User: The target is a UspA domain protein: MYRVLMPVDTDEERSLKQAEYVSSLPGSDTDVEAIILFIFQDDDEELPEGFGSFKSATRVGSVRRVSEHFDEHDVAYTVLDDAGETADRIIEEANEHDVDSIVLGGRKQSPVGKALFGSVTQSVILDSDRPVVVTGADK
The starting binder is a nanobody: QVQLVESGGGLVRTGGSLRLSCAASGSDLDIFAFKWYRQAPGLQREWIATIYGPDDAYYASSVEGRFTGSRENEETVYLYLNNLEPEDTAVYYCEVQLLNSPESYWGQGTQVTVSS

A model of the two together, with the target as the first chain:
Amino acid sequence: MYRVLMPVDTDEERSLKQAEYVSSLPGSDTDVEAIILFIFQDDDEELPEGFGSFKSATRVGSVRRVSEHFDEHDVAYTVLDDAGETADRIIEEANEHDVDSIVLGGRKQSPVGKALFGSVTQSVILDSDRPVVVTGADK
Amino acid sequence: QVQLVESGGGLVRTGGSLRLSCAASGSDLDIFAFKWYRQAPGLQREWIATIYGPDDAYYASSVEGRFTGSRENEETVYLYLNNLEPEDTAVYYCEVQLLNSPESYWGQGTQVTVSS
């Protein structure tokens, strides 16, 4: 069983790109387990959908969009939520679940056309003992 | 632990309707979603609906527009099957997927038979 940690943020298009990559893996419907991870950053960062201080991944649009994609493609998955420093929590969850790889979402390039990784992606790449995949972003 | 009971299956004529229900019981249920599947004889199990809340559901294209899910409360969901056709004949299963746990729970299934 190939286990993938897939941290998602609130961007539905970026999150779907991560899910599409995972569902494209050979044997994704039989031999892959996806772990969807949503990490709350601040105490009361407002969620989309007009919800106030509620803290649960069950109501995060990107999490639902990815889970629907996996349901449609028969990919087994678990949904986790967590809170704290994003890169630290990603590494801790990867270790706790003994994942085979981490799939991160890419962002659009910088305003000056350079391809830049955000600080979370850089930290995960540097700190991970596991393969890290960064999915591409369209425009 | 979670126990699931599906009910509401039966024999109906083409064009008929049924209401399936799924009730989950157990302490400290932190449910991510209720899901409905069906399995016709000799075929693979098919996902057909995911229900998050009272008016918050997502459907497979094969049943969209004919089946409607609703969540009565935190532990009970319904699936309304309308305009049934013989191809809808199957055992219908409910799954409860938990949040922050790899565990999910399944019911024993309820038979739906659609006669011509």
Where do they meet?

Reply: The nanobody's CDR2 faces a target helix carrying Arg64, Ser67, Glu68, Asp71 and Glu72. CDR3 follows the target strand from Tyr77 to Asp81, and CDR1 touches both. Numbering is sequential along each chain. All structures and binding effects here are computed, not measured.

User: Binder Tyr52 touches target Arg64 and hydrogen-bonds to Ser67, Leu99 rests on Thr58 and Val79, and Asn100 hydrogen-bonds to Val79 and Asp81. Would Tyr52Phe, Leu99Tyr and Asn100Phe together help or hurt?

Reply: Hurt, badly, by the prediction. The variant has no reliable pose. Losing polar side chains at both helix and strand may be responsible, but the effects can't be separated.

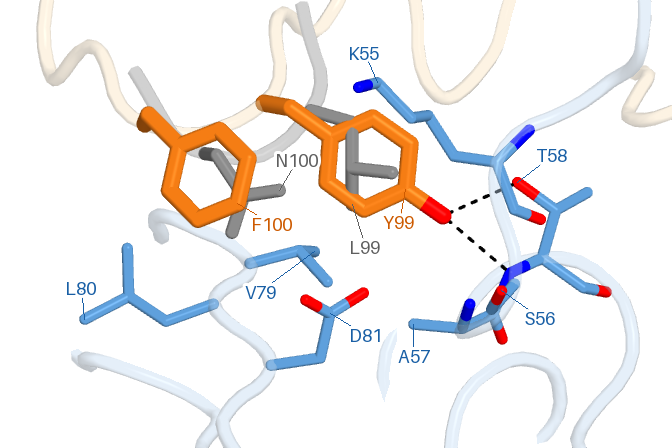
Leu99Tyr and Asn100Phe near target Thr58, Val79 and Asp81, with old side chains gray, new ones orange and target residues blue. These views use one predicted model apiece and draw its polar contacts as dashes; only those that persist from model to model count as bonds in the text.

User: Pro102 in CDR3 only grazes target Thr78. Should I expect Pro102Leu to leave binding intact, or change it?

Reply: Change it for the better, as modelled. Leucine packs against target Ile35, Thr78 and His97, probably covering surface that proline cannot reach. Binder Gln97 loses a hydrogen bond to target Tyr77, and binder Leu99 leaves Thr58, but this variant becomes the working design.

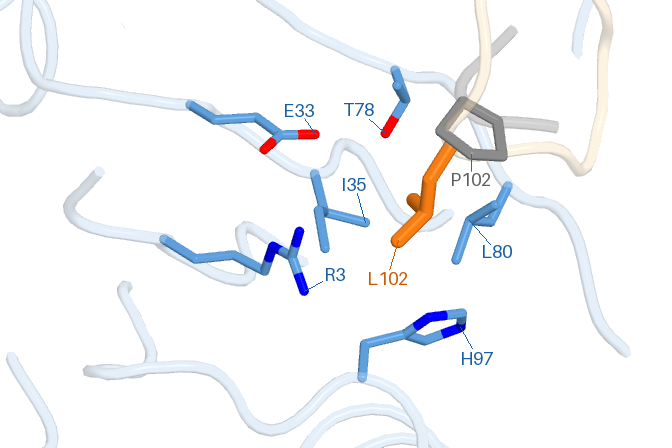
Pro102Leu near target Ile35, Thr78 and His97.

User: Quick question: does Tyr52Phe alone, at the CDR2 contact with target Arg64 and Ser67, improve binding?

Reply: No, predicted binding is far worse, with no dependable pose. The substitution removes only a hydroxyl, which suggests that the hydrogen bond to Ser67 matters.

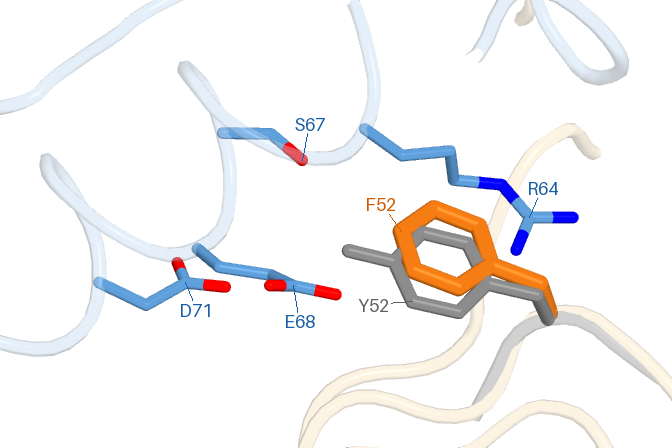
Tyr52Phe laid onto the earlier pose, near target Arg64 and Ser67.

User: Ser101 in CDR3 brushes target Thr78, Val79 and Leu80. Would Ser101Glu help or hurt?

Reply: Hurt, and the predicted loss is large. Glutamate still brushes Thr78 and Leu80, so the contacts don't explain it.

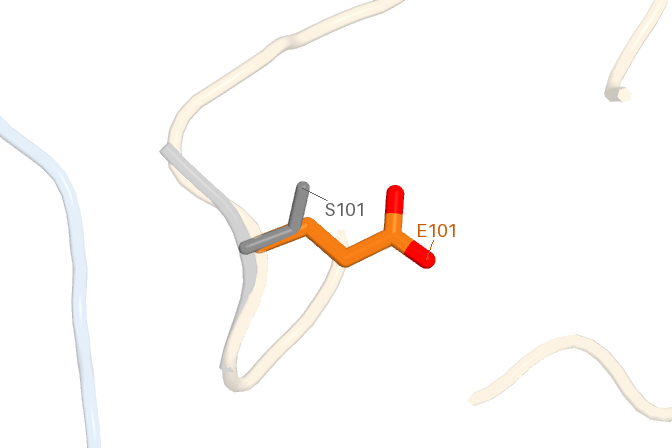
Ser101Glu, with no target residue close enough to draw.

User: Binder Phe32 lies against target Thr58, Val63, Ser67 and Val79. Binder Tyr58 touches Glu68 and hydrogen-bonds to Glu72, while Tyr52 still meets Arg64 and Ser67. Should I expect Phe32Tyr, Tyr52Phe and Tyr58His together to change binding?

Reply: Yes, for the better, in the prediction, and this becomes the working design. Tyr32 keeps the old packing and adds a hydrogen bond to target Ser67. Phe52 lies against target Arg64, Ser67 and Glu68, and His58 preserves the tyrosine's contacts. Tyr32 plausibly takes over the Ser67 bond, making Phe52 tolerable, though no variant isolates the source of the gain.

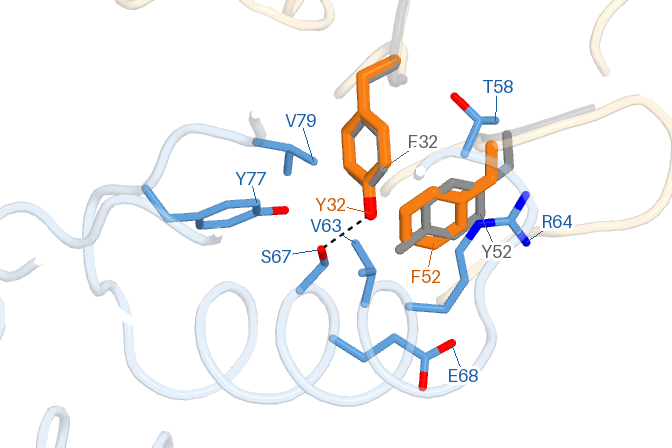
Phe32Tyr and Tyr52Phe near target Val63, Arg64, Ser67 and Glu68.

User: Does Phe52Asn, replacing that ring on target Arg64, Ser67 and Glu68, make the nanobody bind better?

Reply: No, it is predicted to bind far worse. Asn52 makes no lasting contact, the pose shifts, and binder His58 loses its hold on target Glu72. A small polar side chain probably cannot brace the loop against the helix as a ring does.

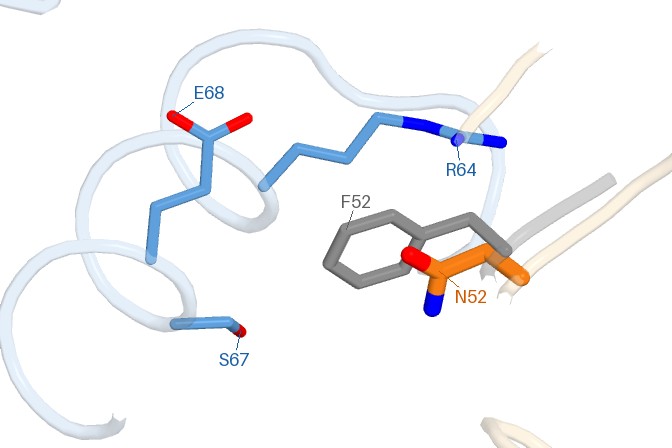
Phe52Asn near target Arg64, Ser67 and Glu68.

User: Binder Leu102 sits against target Ile35, Thr78 and His97. Would Leu102Phe help or hurt?

Reply: Neither, really, as computed, so leucine stays. The ring keeps those contacts and reaches target Arg3 and Leu80. Elsewhere, binder Asp56 gains packing against Arg64, and binder Lys35 loses packing against Tyr77. Leucine may already cover the useful surface.

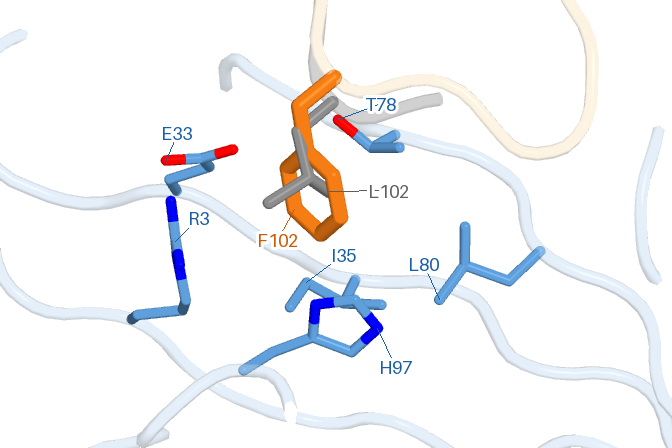
Leu102Phe near target Arg3, Ile35, Thr78, Leu80 and His97.

User: Should I expect Leu102Gln, on that same patch, to leave binding intact or change it?

Reply: Leave it about intact, by the prediction. Glutamine retains target Thr78 and His97 and trades Ile35 packing for a hydrogen bond to Glu33. Reach seems to matter more here than strict hydrophobicity. The working design keeps leucine.

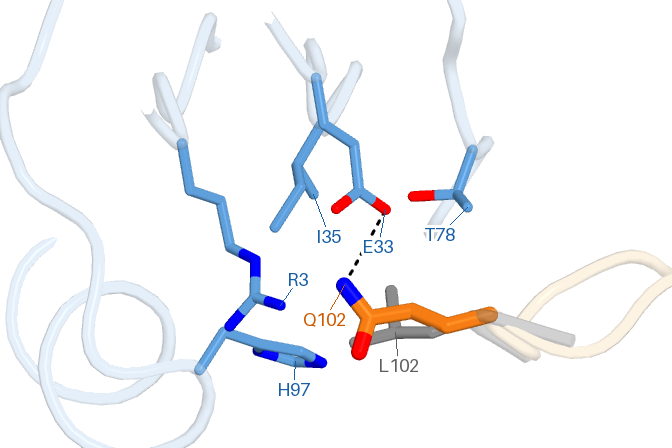
Leu102Gln near target Glu33, Thr78 and His97.

User: Asp56 in CDR2 forms a salt bridge with target Arg64. Does Asp56Pro improve binding?

Reply: No, predicted binding stays about the same, and Asp56 is kept. Proline hardly reaches Arg64, but binder Asp55 picks up the salt bridge, which likely compensates.

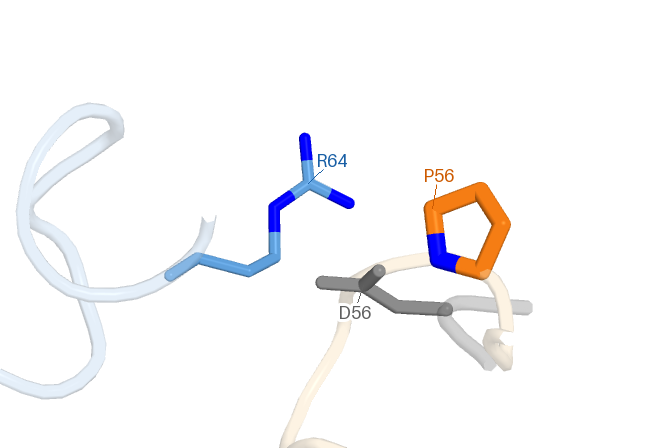
Asp56Pro near target Arg64.

User: Thr50 in CDR2 hydrogen-bonds to target Asp71. Would Thr50Leu help or hurt?

Reply: Hurt, severely, as modelled, and no trustworthy pose emerges. Leucine cannot make that bond, and would probably crowd a charged group with nonpolar bulk.

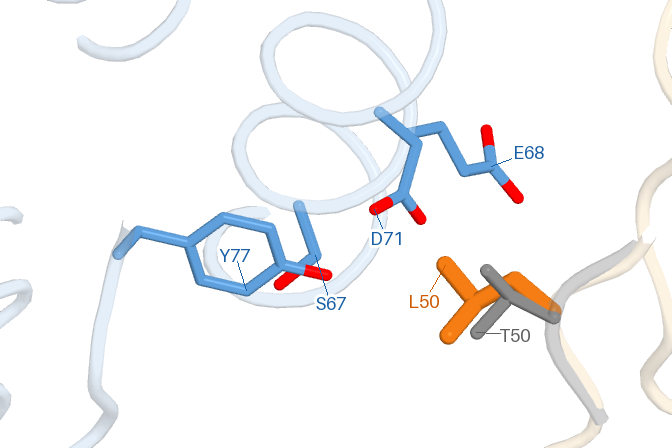
Thr50Leu laid onto the earlier pose, near target Asp71 and Tyr77.

User: Lys35 in CDR1 forms a salt bridge with target Asp71 and hydrogen-bonds to Tyr77. Binder Tyr32 bonds to Ser67, and Asn100 to Val79 and Asp81. Should I expect Tyr32Phe, Lys35His and Asn100His to leave binding intact?

Reply: No, expect a large change for the worse, with the modelled pose uncertain. Neither binder position 32 nor 52 now offers Ser67 a hydroxyl, and histidine is shorter than lysine and mostly uncharged. Any of the substitutions could contribute.

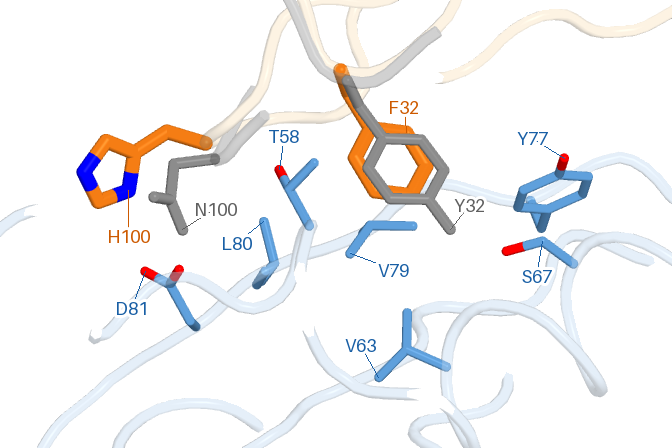
Tyr32Phe and Asn100His laid onto the earlier pose, near target Ser67, Val79 and Asp81.

User: Binder Asp56 pairs with target Arg64, Leu99 rests on Val79, and Asn100 bonds to the strand. Do Asp56Gln, Leu99Thr and Asn100Asp improve binding?

Reply: No, computed binding falls sharply. Gln56 touches Arg64 without a salt bridge, while Thr99 and Asp100 only skim the strand. Binder Tyr32 gains target Ala57, but binder Lys35 and Trp47 lose Tyr77 and Glu72, respectively. Repulsion between Asp100 and target Asp81 is one possible cause among several.

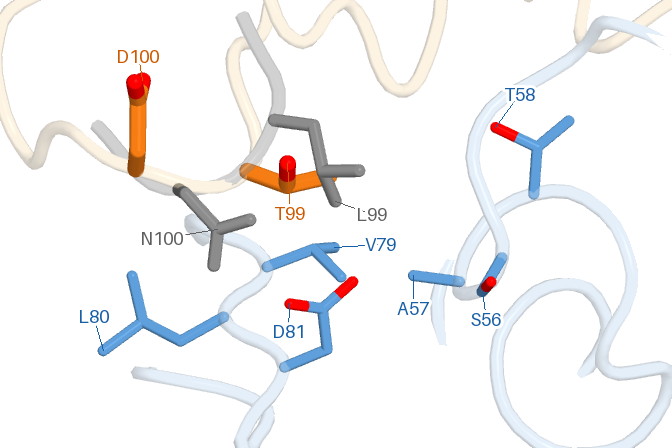
Leu99Thr and Asn100Asp near target Val79, Leu80 and Asp81.

User: Binder Tyr32 nestles among target Thr58, Val63 and Val79 and bonds to Ser67. Would Tyr32Arg help or hurt?

Reply: Hurt, greatly, in the prediction, leaving no reliable pose. This partly nonpolar patch probably suits a ring better than a flexible, charged side chain.

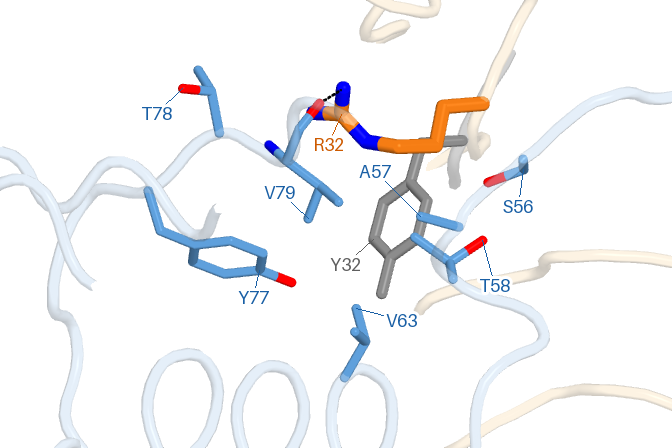
Tyr32Arg near target Thr58, Val63 and Val79.

User: Binder Phe52 lies on the target helix, Asn100 bonds to the strand, and Leu102 covers the Ile35 patch. Should I expect Phe52Arg, Asn100Asp and Leu102Gln to change binding?

Reply: Yes, much for the worse, as predicted, and the placement is too uncertain to read contacts. Leu102Gln is tolerated alone, so suspicion falls on the others, which could put like charges beside target Arg64 and Asp81.

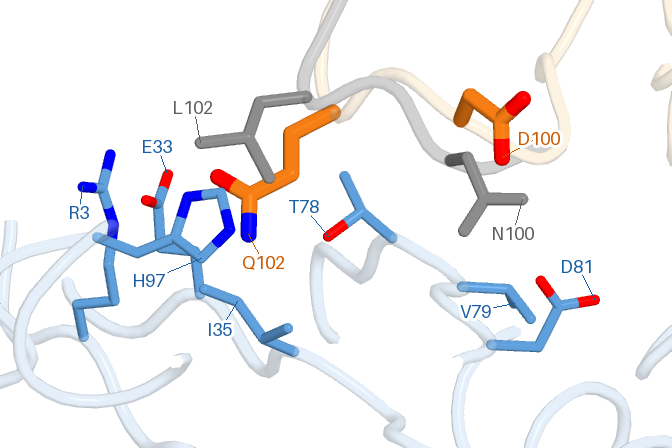
Leu102Gln and Asn100Asp laid onto the earlier pose, near target Ile35, Thr78 and Asp81.

User: Leu99 in CDR3 rests on target Val79. Does Leu99His improve binding?

Reply: No, modelled binding is far worse. His99 hydrogen-bonds to target Asp81, and binder Asn100 gains contact with Leu80. However, position 99 no longer packs against Val79, and binder Tyr32 and Phe52 lose Val63 and Glu68, respectively. The new bond apparently cannot repay the lost packing.

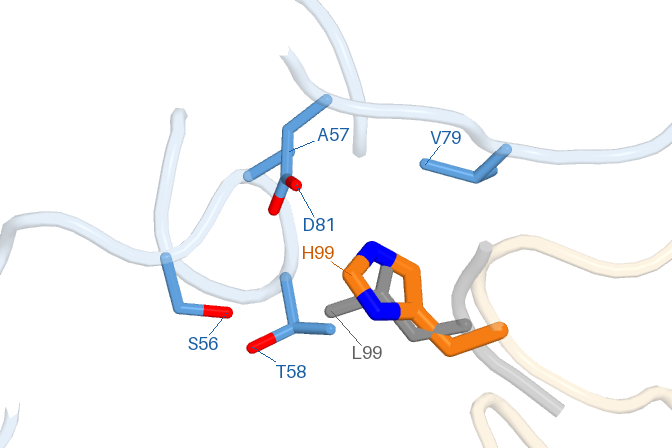
Leu99His near target Val79 and Asp81.

User: Which design comes out best?

Reply: The one carrying Phe32Tyr, Tyr52Phe, Tyr58His and Pro102Leu, predicted to bind far better than the start, with a confidently modelled interface: QVQLVESGGGLVRTGGSLRLSCAASGSDLDIYAFKWYRQAPGLQREWIATIFGPDDAHYASSVEGRFTGSRENEETVYLYLNNLEPEDTAVYYCEVQLLNSLESYWGQGTQVTVSS

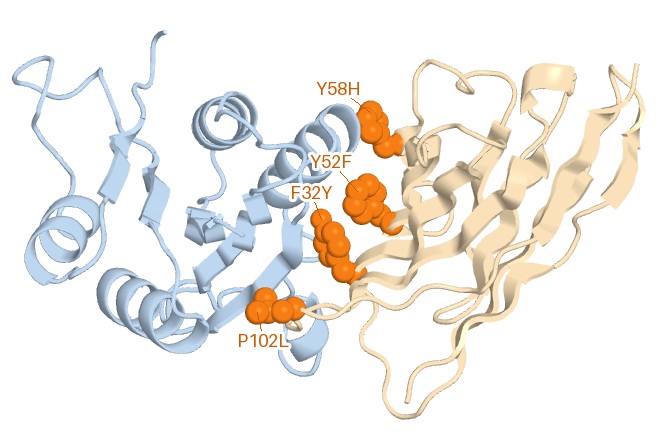
The final complex, with the target pale blue, the binder pale orange and side chains that differ from the start as orange spheres.

User: What does this target want from a binder?

Reply: Along the helix, the predictions favor aromatic rings at binder positions 32 and 52, with a hydroxyl on one for target Ser67. They also favor keeping Thr50 and probably Lys35 as polar partners for target Asp71. Binder Trp47 and His58 contact the helix around Glu72, though neither is tested alone.

Along the strand, they favor nonpolar Leu99 against target Val79 and probably Asn100 with its hydrogen bonds, although Asn100 is only changed alongside other residues. Binder position 102 benefits from reaching target Thr78 and His97, with leucine, phenylalanine and glutamine serving about equally. Binder Asp56 appears replaceable when a neighbor supplies its salt bridge.

The predictions argue against leaving target Ser67 without a hydrogen-bond partner. On the binder, they also disfavor arginine at 32, leucine at 50, asparagine at 52, histidine at 99 and glutamate at 101.